# An antibody Fv against arsenate reductase, change by change

The starting design is an antibody Fv that sits across the end of a helix in arsenate reductase, the loop that follows it, and a second helix nearby. All structures and outcomes here are computed rather than measured, and may be mistaken.

Target: MIKMYGIKNCDTIKKAQKFLINHQVDFEFIDFRDNPIDKTKLQTFVDKLTWEKLINKRSITYRNLNDEEKDNITLELVLKNPTLIKRPVLVTNNDIMVGFSEKSYLELC

Starting design: VH: QVQLQESGPGLVKPSETLSLTCTVSGFPVSSYFWHWVRQAPGKGLEWLGVISRNGTTEYNTPFTSRLTISVDTSKNQFSLKLSSVTAADTAVYYCARSDKSPLDHWGQGTLVTVSS VL: EIVLTQSPDFQSVTPKEKVTITCRASQSVYKFLHWYQQKPDQSPKLLIKHISTLASGIPSRFSGSGSGTDFTLTINSLEAEDAATYYCQQNLNLPRTFGQGTKLEIK

In silico complex, binder last:
Amino acid sequence: MIKMYGIKNCDTIKKAQKFLINHQVDFEFIDFRDNPIDKTKLQTFVDKLTWEKLINKRSITYRNLNDEEKDNITLELVLKNPTLIKRPVLVTNNDIMVGFSEKSYLELC
Amino acid sequence: QVQLQESGPGLVKPSETLSLTCTVSGFPVSSYFWHWVRQAPGKGLEWLGVISRNGTTEYNTPFTSRLTISVDTSKNQFSLKLSSVTAADTAVYYCARSDKSPLDHWGQGTLVTVSS
Amino acid sequence: EIVLTQSPDFQSVTPKEKVTITCRASQSVYKFLHWYQQKPDQSPKLLIKHISTLASGIPSRFSGSGSGTDFTLTINSLEAEDAATYYCQQNLNLPRTFGQGTKLEIK
């Protein structure tokens, strides 16, 4: 079962969900606010993607970090500030993907 | 073999609700994605919406406030309700199936006339 | 919303001629472009899926080609039974959209 992590009612999440429905790809949606990500799950994401791919540097949350925090992204920092995580995070049997693009999601079709 | 058959009233008064049922034979309605498409007389095809095998719906933008698509697995049917109809809703209504891609099976269509 | 524009809207054709119908998408639809045939007073029938793959039971005189935004339906050696309206349709994104249709009549 494909799992999509994010925050419901976000425009990018809506676009990703609509795309998967249209292409008849089944998924479960997990909202970070209802089901806070735990340390083990976040470590799995980081191990597969690295912080460079996972962190949304355009977010207000990131821009409000001080220079030390920006230079030393930690699990604890991200667990306290889950809006740092790019969304959606899509977990398939073989891959973890961040963000929505038609090109990347077409590989699921 | 898969067969789809639309049924419902052919005449509906303005402001009332258009209600149609598509009866599916050959496959469980729970196994595919089901669509409604309409065609006004002398006009082209207009996609209205889809219901997924888990009951999730997506509707064409002009219809989001008026359209409901639902499924009844016990009767192997899915249905359309379109509220607050006007003469502009007069059309042939088709139900159709998709599995991964195109609309590969269509019903024969039913004309619904909206007339005062 | 992805707009599909067909050309021509109408064509009067002689049997055994080659007929070409075009469909232009407002953005790339990749392989998610299909063709349907609708004979008078009938429901649409899937003709070609994914640009070029013939649907089951469709005669080999029908073919599809194209990529990106520009697509073509070709009928080699037109038969009288091919008098119909032809629609292209995309399902890259919702809403699924159809071209306005191309009506073929036989002289």

Numbering is sequential along each chain, not by an antibody scheme. Binder residues are marked heavy or light; the rest are the target's.

Heavy F33, T56 and E58 gather around target I21, heavy S98 and K100 hydrogen-bond to Q24, and heavy R53 forms a salt bridge with D26. Light N91, L92, L94 and R96 surround target N22. On the second helix, light Y30 and F32 rest against L106, and light N93 hydrogen-bonds to E102.

## Variant 1

For the light L94→T/R96→K variant, we'd expect weaker binding than the parent's. In the parent, light L94 lies against K18 and N22, while light R96 hydrogen-bonds to the backbone and side chain of N22. The variant cannot be placed reliably. Threonine offers less hydrophobic surface and lysine lacks arginine's forked donor group, so either could be responsible.

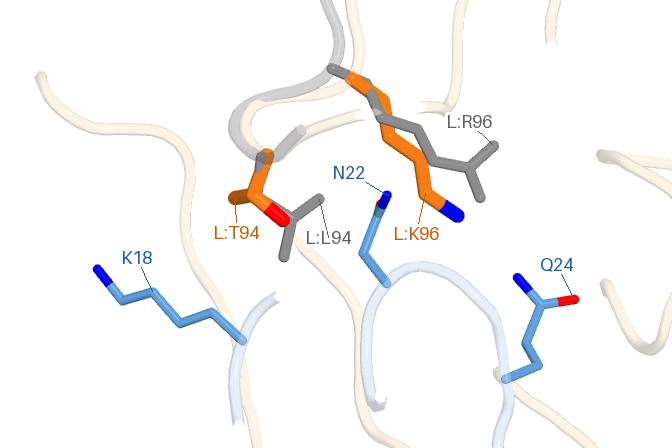
Light L94→T/R96→K beside target K18, N22 and Q24, with old side chains gray, new ones orange and target residues blue. In every panel, a dashed line is a polar contact in that particular model; a bond that most other predictions lack is treated as absent in the text.

## Variant 2

Consider heavy K100→F with light Y30→F/N93→Q, which is predicted to worsen binding. The original residues contact Q24, L106 and E102, respectively. With no dependable structure for the variant, we can't tell which of these contacts suffers.

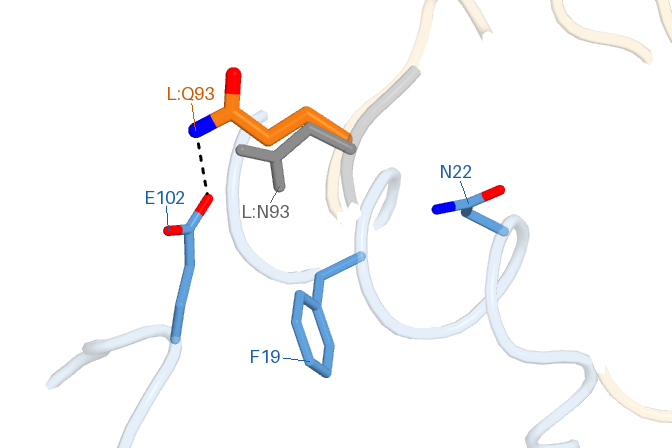
Light N93→Q with target F19, N22 and E102.

## Variant 3

For heavy S101→H with light N91→H/L92→V, predicted affinity falls relative to the parent. Heavy S101 only grazes Q24, whereas the light N91 and L92 backbones bond to N22, the latter also to H23. The new arrangement is uncertain, but an added ring or a β-branched valine might disturb that backbone fit.

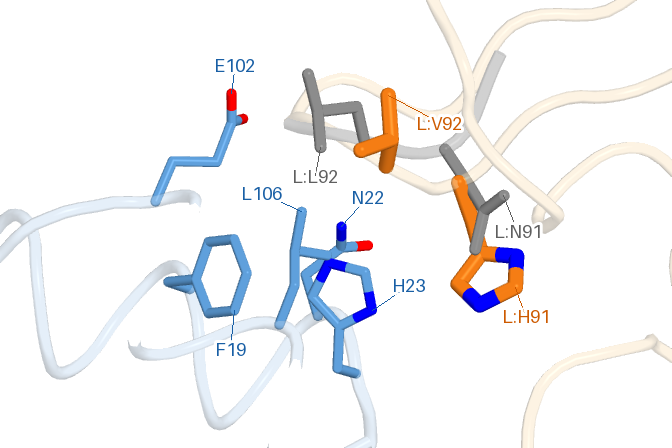
Light N91→H/L92→V among target F19, N22, H23, E102 and L106.

## Variant 4

Incorporating heavy F33→Y/S98→T is predicted to boost affinity. Heavy Y33 keeps the ring's packing against I21 and Q24 and adds a hydrogen bond to D26, whose carboxylate is a natural partner for a hydroxyl. Heavy T98 bonds to Q24 as serine did. The new bond is an appealing explanation, though either change could contribute. This variant becomes the parent.

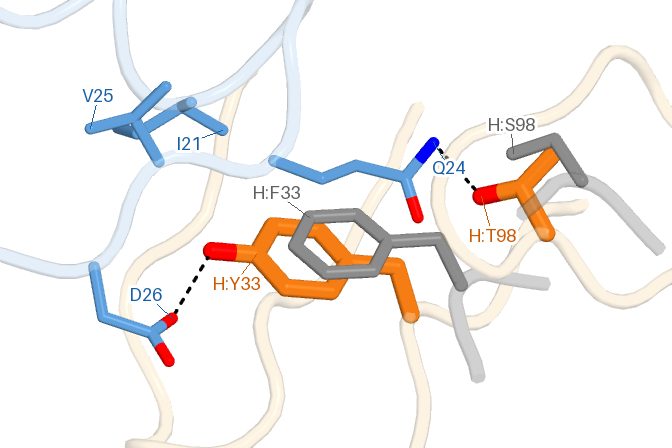
Heavy F33→Y/S98→T with target I21, Q24, V25 and D26.

## Variant 5

For heavy K100→A with light L92→I, we'd expect weaker binding than the parent's. Heavy A100 keeps its backbone bond to Q24 but loses lysine's packing and its bond to the Q24 backbone. Light I92 retains its backbone bonds and gains contact with L106. Elsewhere, heavy D99 loses its backbone bond to Q24 and light R96 its bonds to N22, losses that probably outweigh the added packing.

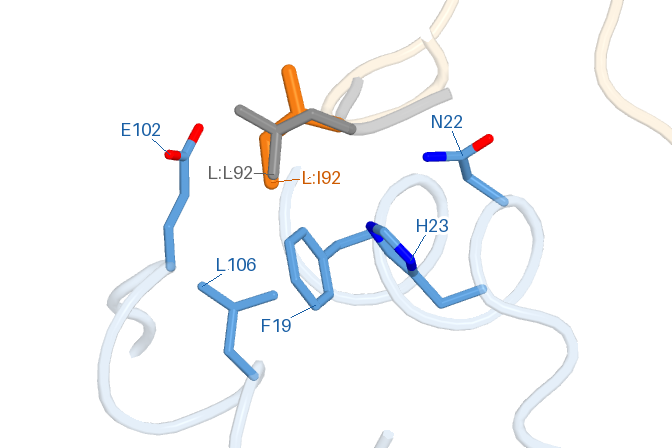
Light L92→I near target F19, N22, H23, E102 and L106.

## Variant 6

Consider heavy T98→S with light N91→G/L92→F, which sharply worsens predicted binding. In the parent, heavy T98 bonds to Q24 and the light pair holds the helix end at N22 and H23. No trustworthy pose emerges for the variant. A flexible glycine beside a bulky phenylalanine may reshape the light loop, although the heavy reversion could also cost something.

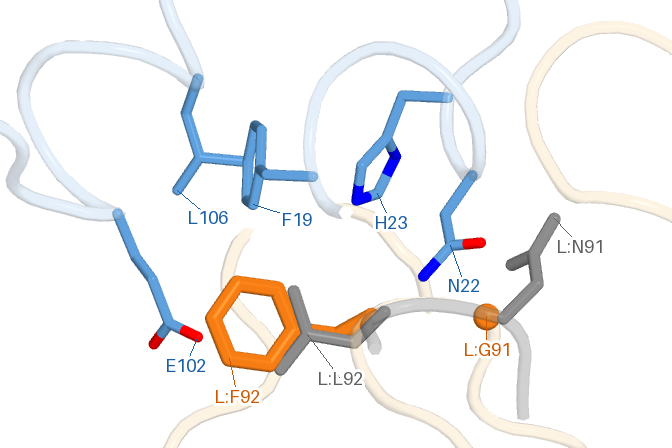
Light N91→G/L92→F with target F19, N22, H23, E102 and L106.

## Variant 7

For heavy T98→S with light L94→I, computed affinity falls below the parent's. Heavy S98 still hydrogen-bonds to Q24, and light I94 lies against K18 and N22 just as leucine did. The contacts don't explain the drop.

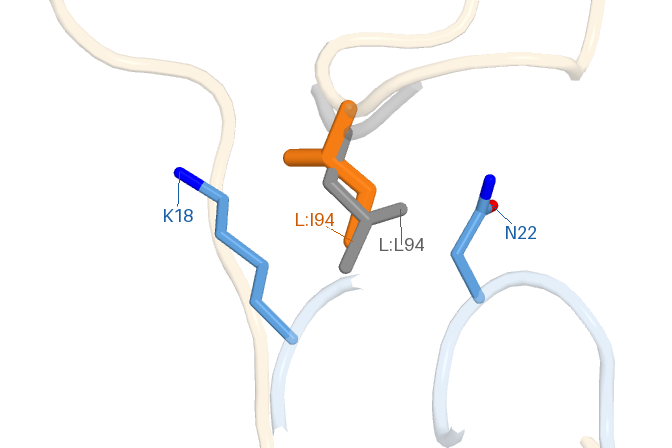
Light L94→I beside target K18 and N22.

## Variant 8

Incorporating heavy Y33→I with light N93→Y is expected to reduce affinity greatly. Isoleucine has neither the ring that heavy Y33 lays over I21 and Q24 nor the hydroxyl for D26. Light N93, the partner of E102, meanwhile becomes much larger. Either could matter, and the variant's placement is too uncertain to separate them.

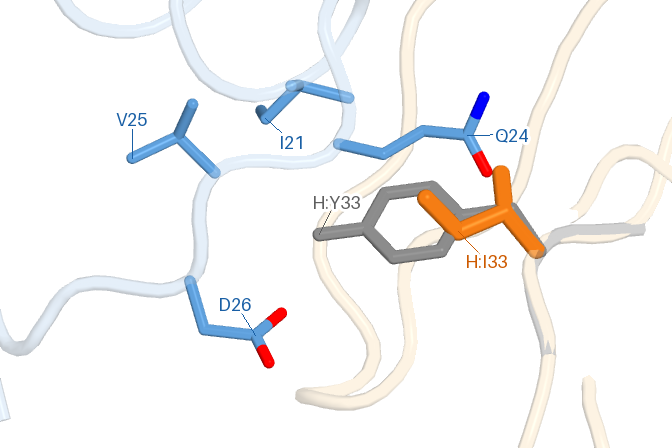
Heavy Y33→I, laid onto the parent's pose, with target I21, Q24, V25 and D26.

## Variant 9

For the light L94→Y variant, we'd expect far weaker binding than the parent's. Here a single change is responsible. Leucine fits against K18 and N22, while tyrosine leaves the complex without a convincing pose. The likely reading is that a long, rigid aromatic side chain has too little room against the helix.

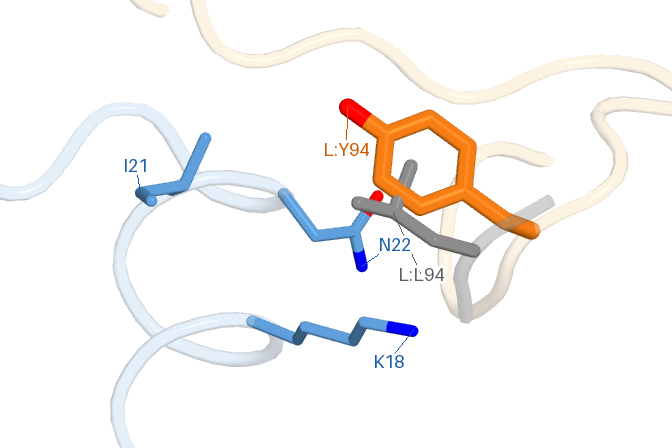
Light L94→Y with target K18, I21 and N22.

## Variant 10

Consider heavy K100→L with light Y30→V, which makes modelled binding much worse. Heavy L100 keeps only its backbone bond to Q24, and light V30 no longer reaches L106 consistently. The heavy D99 bond to Q24 also goes, as does the light R96 bond to the N22 side chain. Loosening the hold on the loop and the helices together may explain the size of the loss.

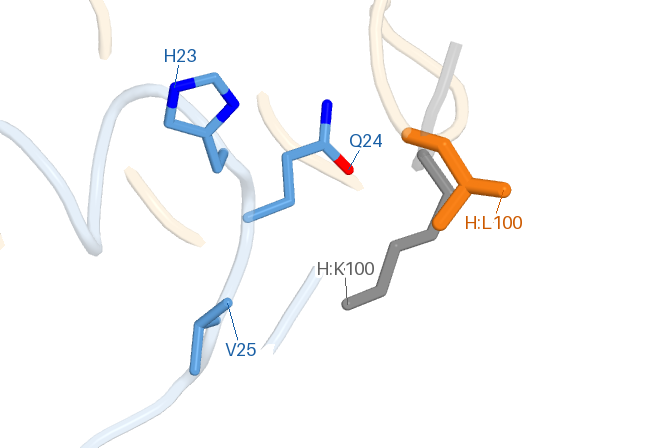
Heavy K100→L near target H23, Q24 and V25.

## Variant 11

For heavy K100→G with light N91→D/N93→H, predicted affinity stays about level with the parent's. Heavy G100 and light D91 preserve their backbone bonds to Q24 and N22, respectively, but lysine's other contacts and the heavy D99 bond disappear. Light H93 keeps the hydrogen bond to E102 and adds packing against it and F19. Gains and losses may cancel, and the parent is retained.

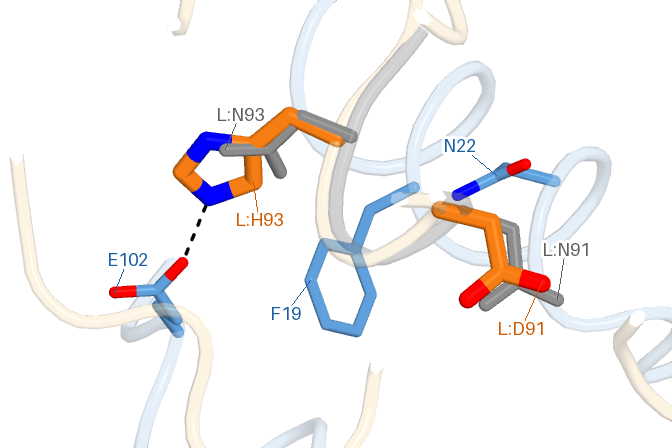
Light N91→D/N93→H with target F19, N22 and E102.

## Variant 12

Incorporating heavy T56→F with light F32→V/R96→E is predicted to reduce affinity severely. In the parent, heavy T56 touches I21, light F32 covers H23 and L106, and light R96 bonds to N22. The new contacts can't be assigned with confidence. Valine covers less surface, and glutamate cannot donate hydrogen bonds as arginine does, but the bulk of heavy F56 is also a suspect.

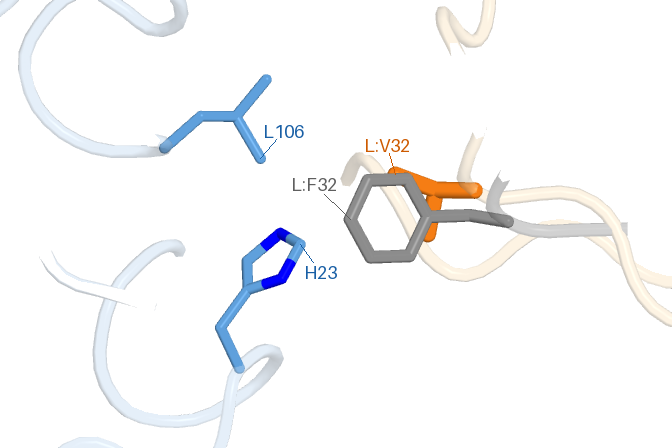
Light F32→V beside target H23 and L106.

## Variant 13

For heavy S31→D with light N93→H/L94→I, we'd expect stronger binding than the parent's. Light H93 maintains the bond to E102 and now packs against it too. Light I94 keeps leucine's contacts with K18 and N22, and heavy position 31 makes no lasting target contact before or after. Histidine, a polar ring that can both bond and pack, is the plausible contributor, though it is not isolated. All three changes pass into the new parent.

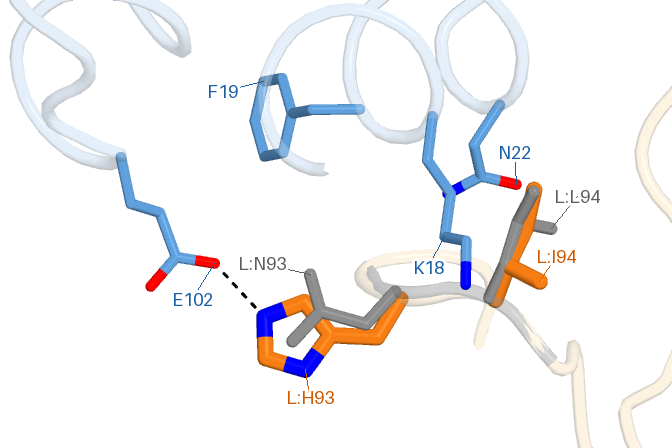
Light N93→H/L94→I with target K18, F19, N22 and E102.

## Variant 14

Consider the reversions heavy Y33→F and light H93→N/I94→L, which together worsen predicted binding. Heavy F33 loses the D26 bond and light N93 the E102 packing, while light L94 keeps the same partners. Heavy R53 stops packing against D26, and heavy D99 and S101 lose backbone bonds to Q24. New contacts from light L92 to E102 and L106 apparently don't compensate. This fits a role for the tyrosine and histidine without separating them.

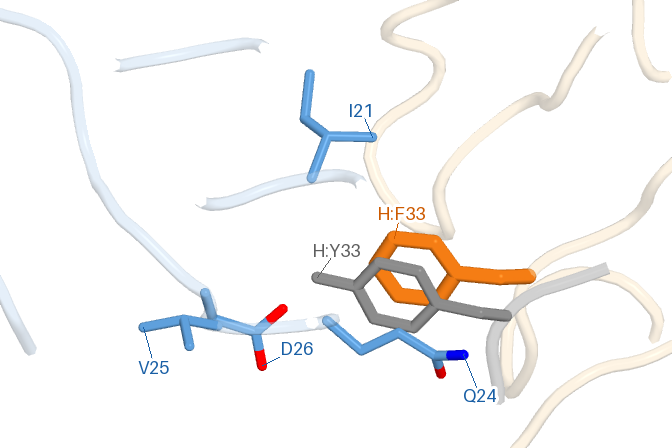
Heavy Y33→F near target I21, Q24, V25 and D26.

## Variant 15

For the heavy T56→L variant, predicted affinity rises relative to the parent. Threonine touches only I21, whereas leucine spans I21 and F27. The gain belongs to this change alone, probably because a longer, nonpolar side chain covers more of that hydrophobic patch. The leucine is kept.

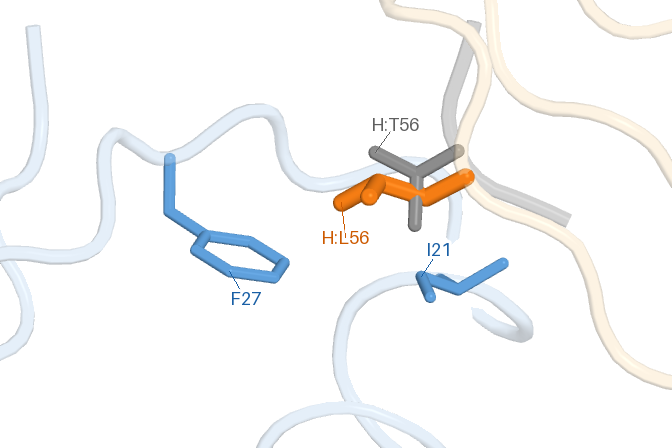
Heavy T56→L with target I21 and F27.

## What this target wants

Variant 15 is the best overall, with predicted binding far better than the starting design's. It carries heavy S31→D/F33→Y/T56→L/S98→T and light N93→H/L94→I.

Final design: VH: QVQLQESGPGLVKPSETLSLTCTVSGFPVSDYYWHWVRQAPGKGLEWLGVISRNGLTEYNTPFTSRLTISVDTSKNQFSLKLSSVTAADTAVYYCARTDKSPLDHWGQGTLVTVSS VL: EIVLTQSPDFQSVTPKEKVTITCRASQSVYKFLHWYQQKPDQSPKLLIKHISTLASGIPSRFSGSGSGTDFTLTINSLEAEDAATYYCQQNLHIPRTFGQGTKLEIK

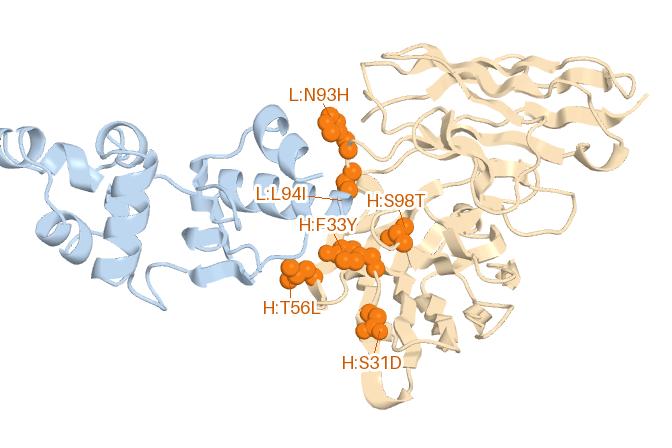
The final complex, with the target pale blue, the binder pale orange and side chains that differ from the start as orange spheres.

The predictions favor a hydrogen-bonded core around target N22 and Q24. Light R96 and the backbone of light 91 and 92 hold N22, while heavy T98 and the backbone of heavy 99 to 101 hold Q24. Lysine at heavy 100 adds a side-chain contact, although glycine is tolerated in one combination.

Around that core, they favor leucine at heavy 56 for I21 and F27, the one gain traced to a single change. Tyrosine at heavy 33, joining heavy R53 at D26, and histidine at light 93 against E102 are supported in combinations. Light 94 suits leucine or isoleucine, and the best design keeps aromatics at light 30 and 32 over L106.

The clearest thing to avoid is tyrosine at light 94. With less certainty, since the changes come in groups, the predictions also disfavor replacing light R96 or L92, or trading the interface aromatics for smaller branched side chains.